Substitutions in a minibinder against a Selaginella pentacotripeptide-repeat region

The target is the pentacotripeptide-repeat region of a PRORP domain-containing protein from Selaginella moellendorffii. Its binding site is largely helical, with nonpolar side chains flanked by charged and polar ones.

Target sequence: MVAAYGYNGQGKAGLMVFHRMVMEGVEPDDILYICVLCLCGHAGLYKDGLEEYLSLQGDFGMVPTMEHFVCVADLLGRAGHTSQAQELLESMPFDADGTAWKLLLTNCKLHGDFGRAEIFGEKLLKASPQASATYVLLSHLYRERNLKSSS

Starting binder, 63 residues: PKKKFYKKMLKMVEKSGGSPDVKEYWKTRIREFLEEADDDDDDEDFLRFFIEFTKFLAEARRQ

All structures and effects below come from modelling and have not been verified by experiment. Each step alters the baseline, the best design so far, and is compared with it. Substituted positions always belong to the binder.

1. D to G at position 43, in helix 3, reduces predicted binding. The aspartate hydrogen-bonds to target Y46 and pairs with target K47; with glycine, the binder cannot be placed reliably. Lost polar contacts or a more flexible helix may be responsible. The baseline stays.

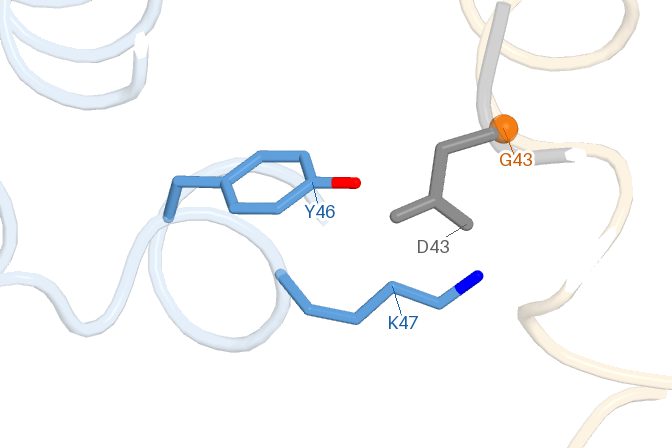
D to G at position 43 near target Y46 and K47, with the old side chain gray, the new orange and target residues blue. The close-ups each come from a single predicted structure, whose polar contacts are dashed; the discussion ignores those that don't recur across predictions.

2. With K to Y at position 2, in the N-terminal loop, predicted affinity increases. The lysine has no persistent partner, whereas the tyrosine rests against target K47, plausibly replacing charge repulsion with packing. Binder D43 exchanges its polar contacts for packing on target H81. The tyrosine is carried forward.

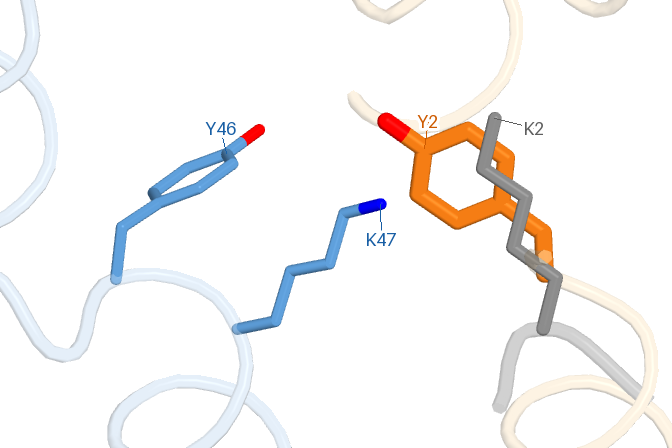
K to Y at position 2, with target Y46 and K47.

3. K to P at position 4 (helix 1) and F to N at position 53 (helix 3) leave predicted binding about unchanged. Proline gives up a salt bridge to target E51, and asparagine loses contact with target L54. Binder K11 newly pairs with target D59, perhaps compensating. Neither substitution is kept.

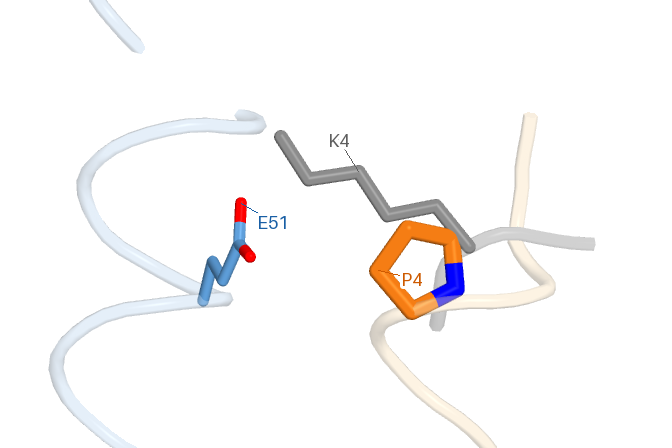
K to P at position 4, with target E51.

4. M to I at position 12, in helix 1, is predicted to improve binding. Both residues lie against target L54, Q57 and G58, so the stiffer, branched isoleucine may simply fit this surface better. Elsewhere, binder K11 and D43 form salt bridges with target D59 and K47, respectively. This becomes the baseline.

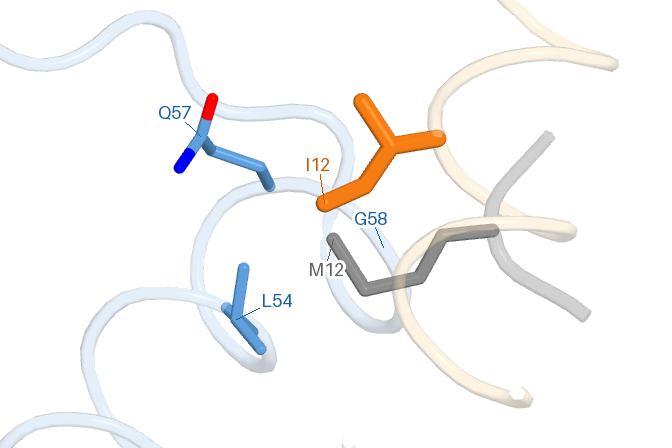
M to I at position 12, with target L54, Q57 and G58.

5. F to M at position 5 and K to R at position 11, both in helix 1, make no appreciable predicted difference. Methionine covers target L50, E51 and L54 as phenylalanine does, missing only K47, while arginine preserves the salt bridge to target D59. These conservative substitutions are not retained.

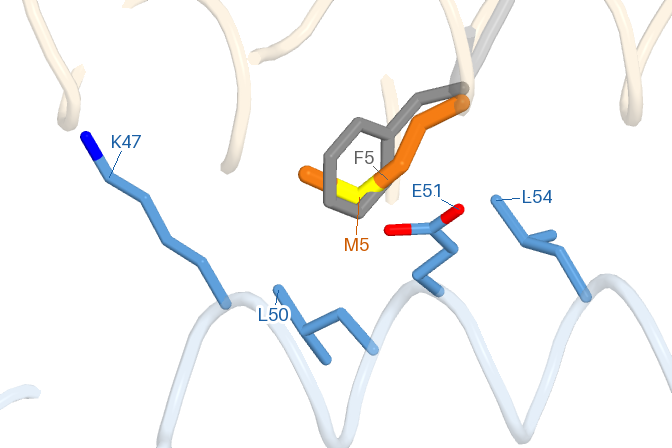
F to M at position 5, with target K47, L50, E51 and L54.

6. K to R at position 11 and L to W at position 47 (helix 3) bring a large predicted loss. Arginine still pairs with target D59. Leucine touches target Y46 and H81, while tryptophan spreads across L50, L76, H81 and Q84. Since arginine is tolerated in step 5, crowding by tryptophan is the likelier cause. Both are discarded.

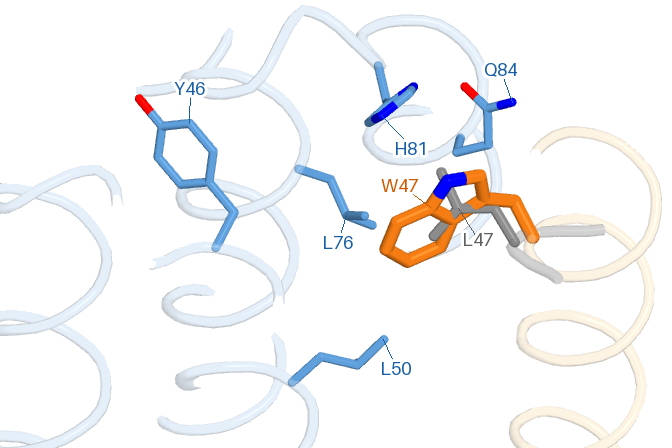
L to W at position 47, with target Y46, L50, L76, H81 and Q84.

7. After F to I at both positions 50 and 53, in helix 3, predicted affinity decreases sharply. Binder F50 spans target L50, Y53 and L54, but isoleucine reaches only L54. Position 53 has little contact either way, which points to underfilling at position 50. The baseline stands.

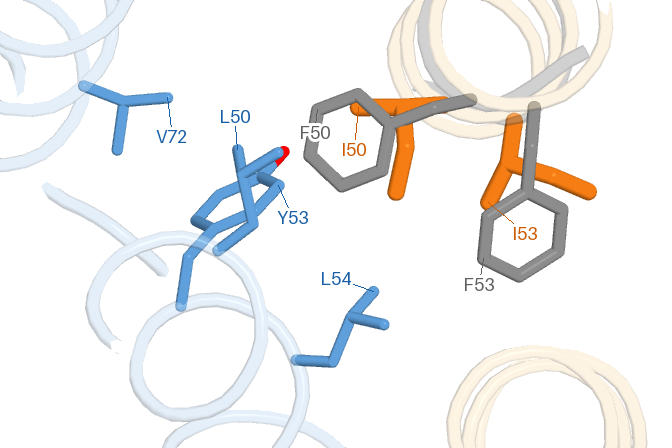
F to I at positions 50 and 53, with target L50, Y53, L54 and V72.

8. K to D at position 8 (helix 1), with D to V at position 43 and R to Y at position 61 (both helix 3), comes out far behind in the prediction. A salt bridge to target D59 becomes a close approach of like charges, and valine cannot make the polar contacts with target Y46 and K47. Tyrosine keeps a hydrogen bond to target Q57. Repulsion is a plausible contributor, though not isolated. None is kept.

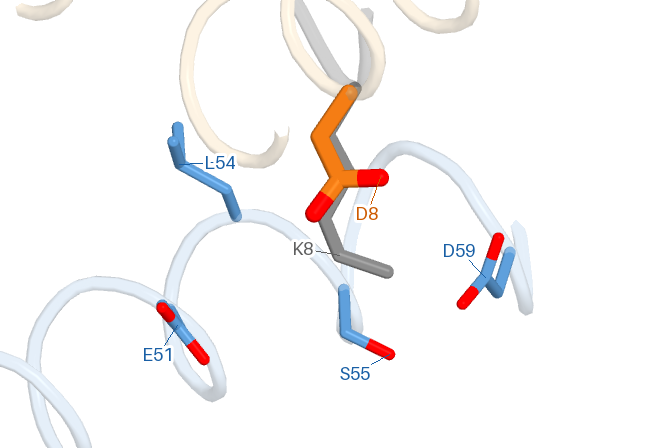
K to D at position 8, with target E51, L54, S55 and D59.

9. D to Y at position 43 and F to Y at position 53 are predicted to impair binding. The first trades polar contacts with target Y46 and K47 for packing on L50 and H81; the second still only grazes target L54. Packing seems a poor replacement for the acid, and both are dropped.

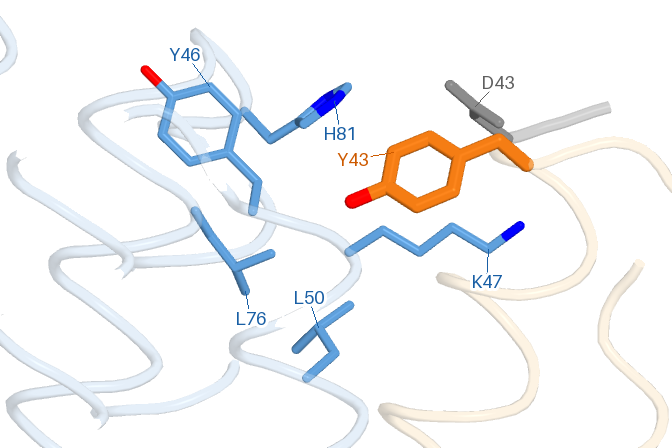
D to Y at position 43, with target Y46, K47, L50, L76 and H81.

10. K to R at position 15 (helix 1) and A to I at position 58 (helix 3) give a predicted gain. Arginine keeps the hydrogen bond to the backbone of target G58 and adds packing on G58 and G61, where the absence of side chains leaves room. Isoleucine extends alanine's contact with target P93 to F69 and S91. Either could account for the gain, and both are adopted.

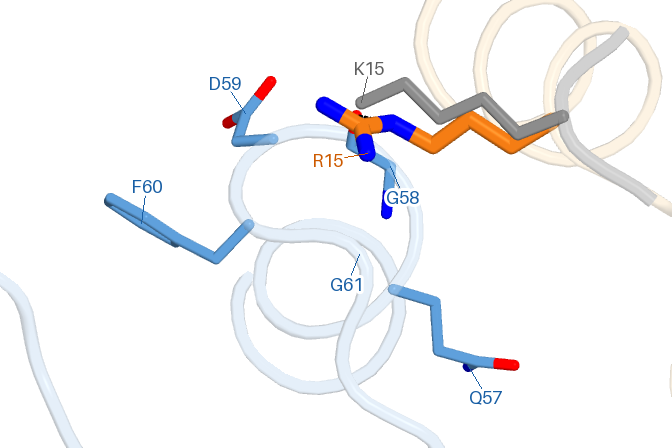
K to R at position 15, with target Q57, G58, D59, F60 and G61.

11. With K to H at position 11, D to Y at position 43 and L to Y at position 47, predicted binding is greatly reduced. Salt bridges to target D59 and K47 disappear, although histidine bonds to the target G58 backbone. Binder Y47 shifts from target Y46 toward L50, much like the earlier tryptophan. The causes cannot be separated, and the baseline is retained.

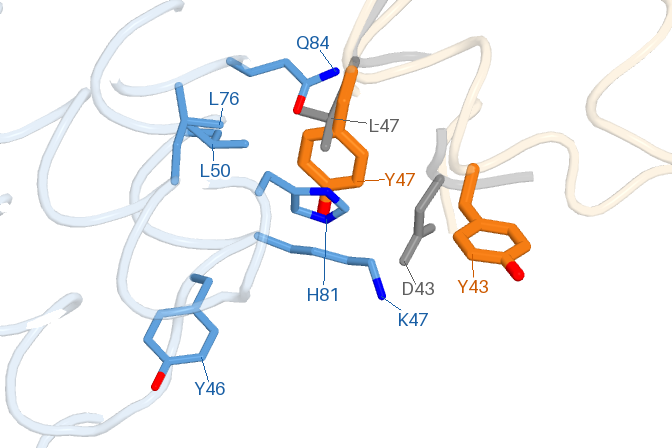
L to Y at position 47 and D to Y at position 43, with target Y46, K47, L50, L76, H81 and Q84.

12. For F to G at position 46 and F to W at position 50, both in helix 3, predicted affinity falls steeply. Binder F46 only brushes target L50, whereas binder F50 covers target L50, Y53 and L54. The variant has no dependable binding mode; glycine may loosen the helix, or tryptophan may be too large. Neither is carried forward.

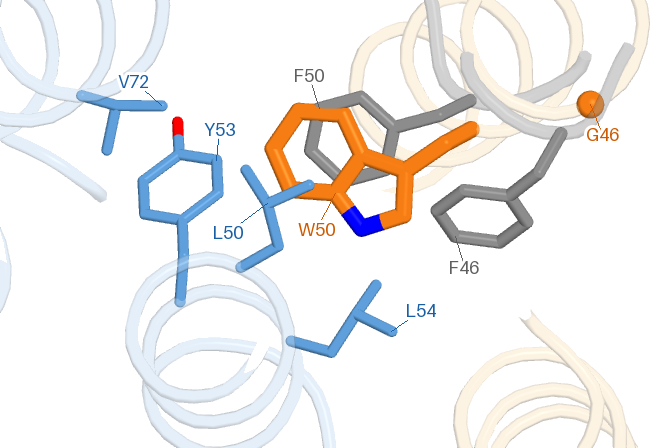
F to W at position 50 and F to G at position 46, with target L50, Y53, L54 and V72.

13. K to L at position 8 leaves predicted binding essentially unchanged. Leucine still contacts target L54 and S55 but forfeits the S55 hydrogen bond and D59 salt bridge, suggesting that nonpolar packing can stand in for them. Lysine remains.

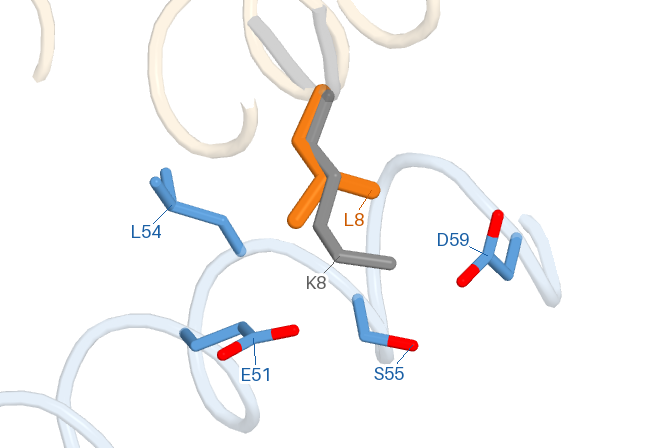
K to L at position 8, with target E51, L54, S55 and D59.

14. F to H at position 5, T to N at position 54 (helix 3) and R to Y at position 61 come out ahead in the prediction. Histidine preserves the ring's packing and adds a hydrogen bond to the target K47 backbone. Asparagine bonds to target Y53, which threonine hardly reaches. Tyrosine keeps the bond to target Q57 and lies against V63 and P64. Individual contributions are unresolved, and all three enter the baseline.

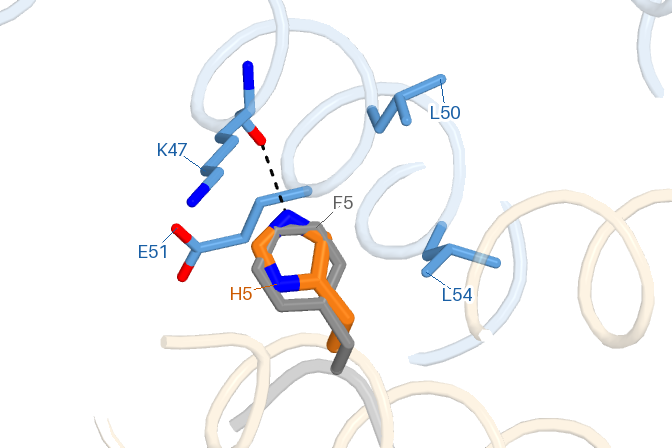
F to H at position 5, with target K47, L50, E51 and L54.

15. With K to I at position 4 and Y to R at position 61, predicted binding is improved. Isoleucine packs against target E51 like the lysine, whose salt bridge was already lost. The restored arginine bonds to target Q57 but gives up V63 and P64. These contacts do not explain the gain. Both substitutions are kept.

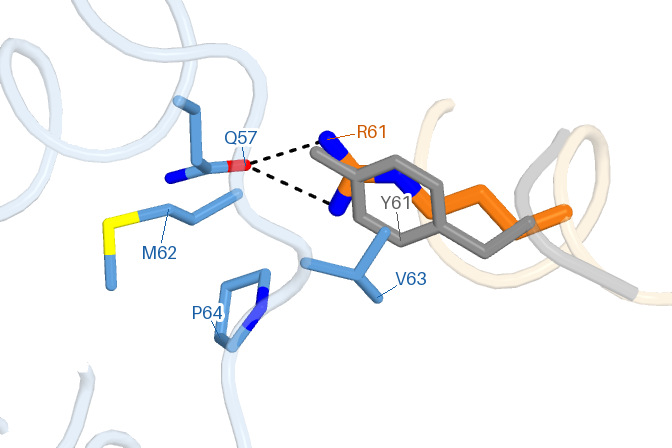
Y to R at position 61, with target Q57, M62, V63 and P64.

16. R to K at position 15 and F to H at position 50 produce a predicted loss. Lysine holds the target G58 backbone but loses the D59 backbone bond and the glycine packing. Histidine touches target Y53 but leaves L50 and L54, probably a poor match for these leucines. Neither is adopted.

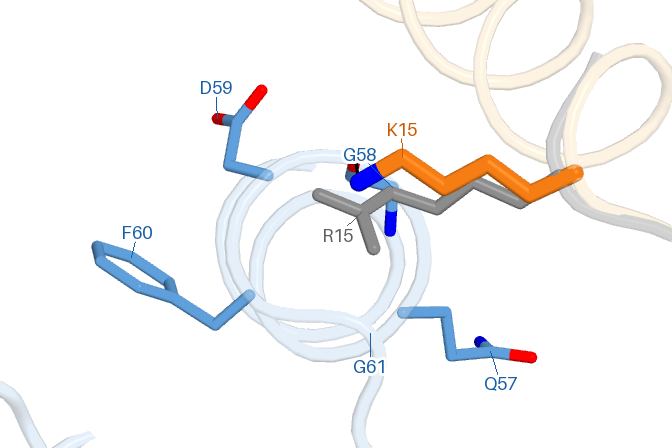
R to K at position 15, with target Q57, G58, D59, F60 and G61.

The best design is that of step 15, far ahead of the start in predicted binding and with a confidently modelled interface. Its new residues are Y2, I4, H5, I12, R15, N54 and I58.

Final sequence: PYKIHYKKMLKIVERSGGSPDVKEYWKTRIREFLEEADDDDDDEDFLRFFIEFNKFLIEARRQ

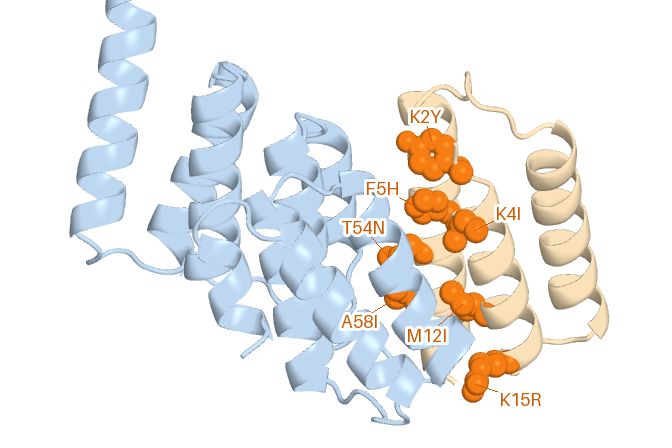
The final complex, with the target pale blue, the binder pale orange and side chains that differ from the start as orange spheres.

The predictions favor a binder that covers target L50, Y53 and L54 with closely fitted side chains: phenylalanine at position 50, isoleucine at 12, methionine at 9 and a ring such as histidine at 5. Further along the site, they favor leucine at 47 against target L76 and H81, and isoleucine at 58 against target F69 and P93. Around this core, the best design places tyrosine at 2 beside target K47, asparagine at 54 on target Y53, arginine at 15 along the target G58–G61 backbone and arginine at 61 on target Q57. Lysines at 8 and 11 face target D59, although leucine also serves at 8.

The predictions disfavor replacing binder F50, putting large aromatics at 47 or bringing an acid near target D59, though each was tried only alongside other substitutions. They also favor keeping binder D43: every variant lacking it falls behind, even though its contacts come and go.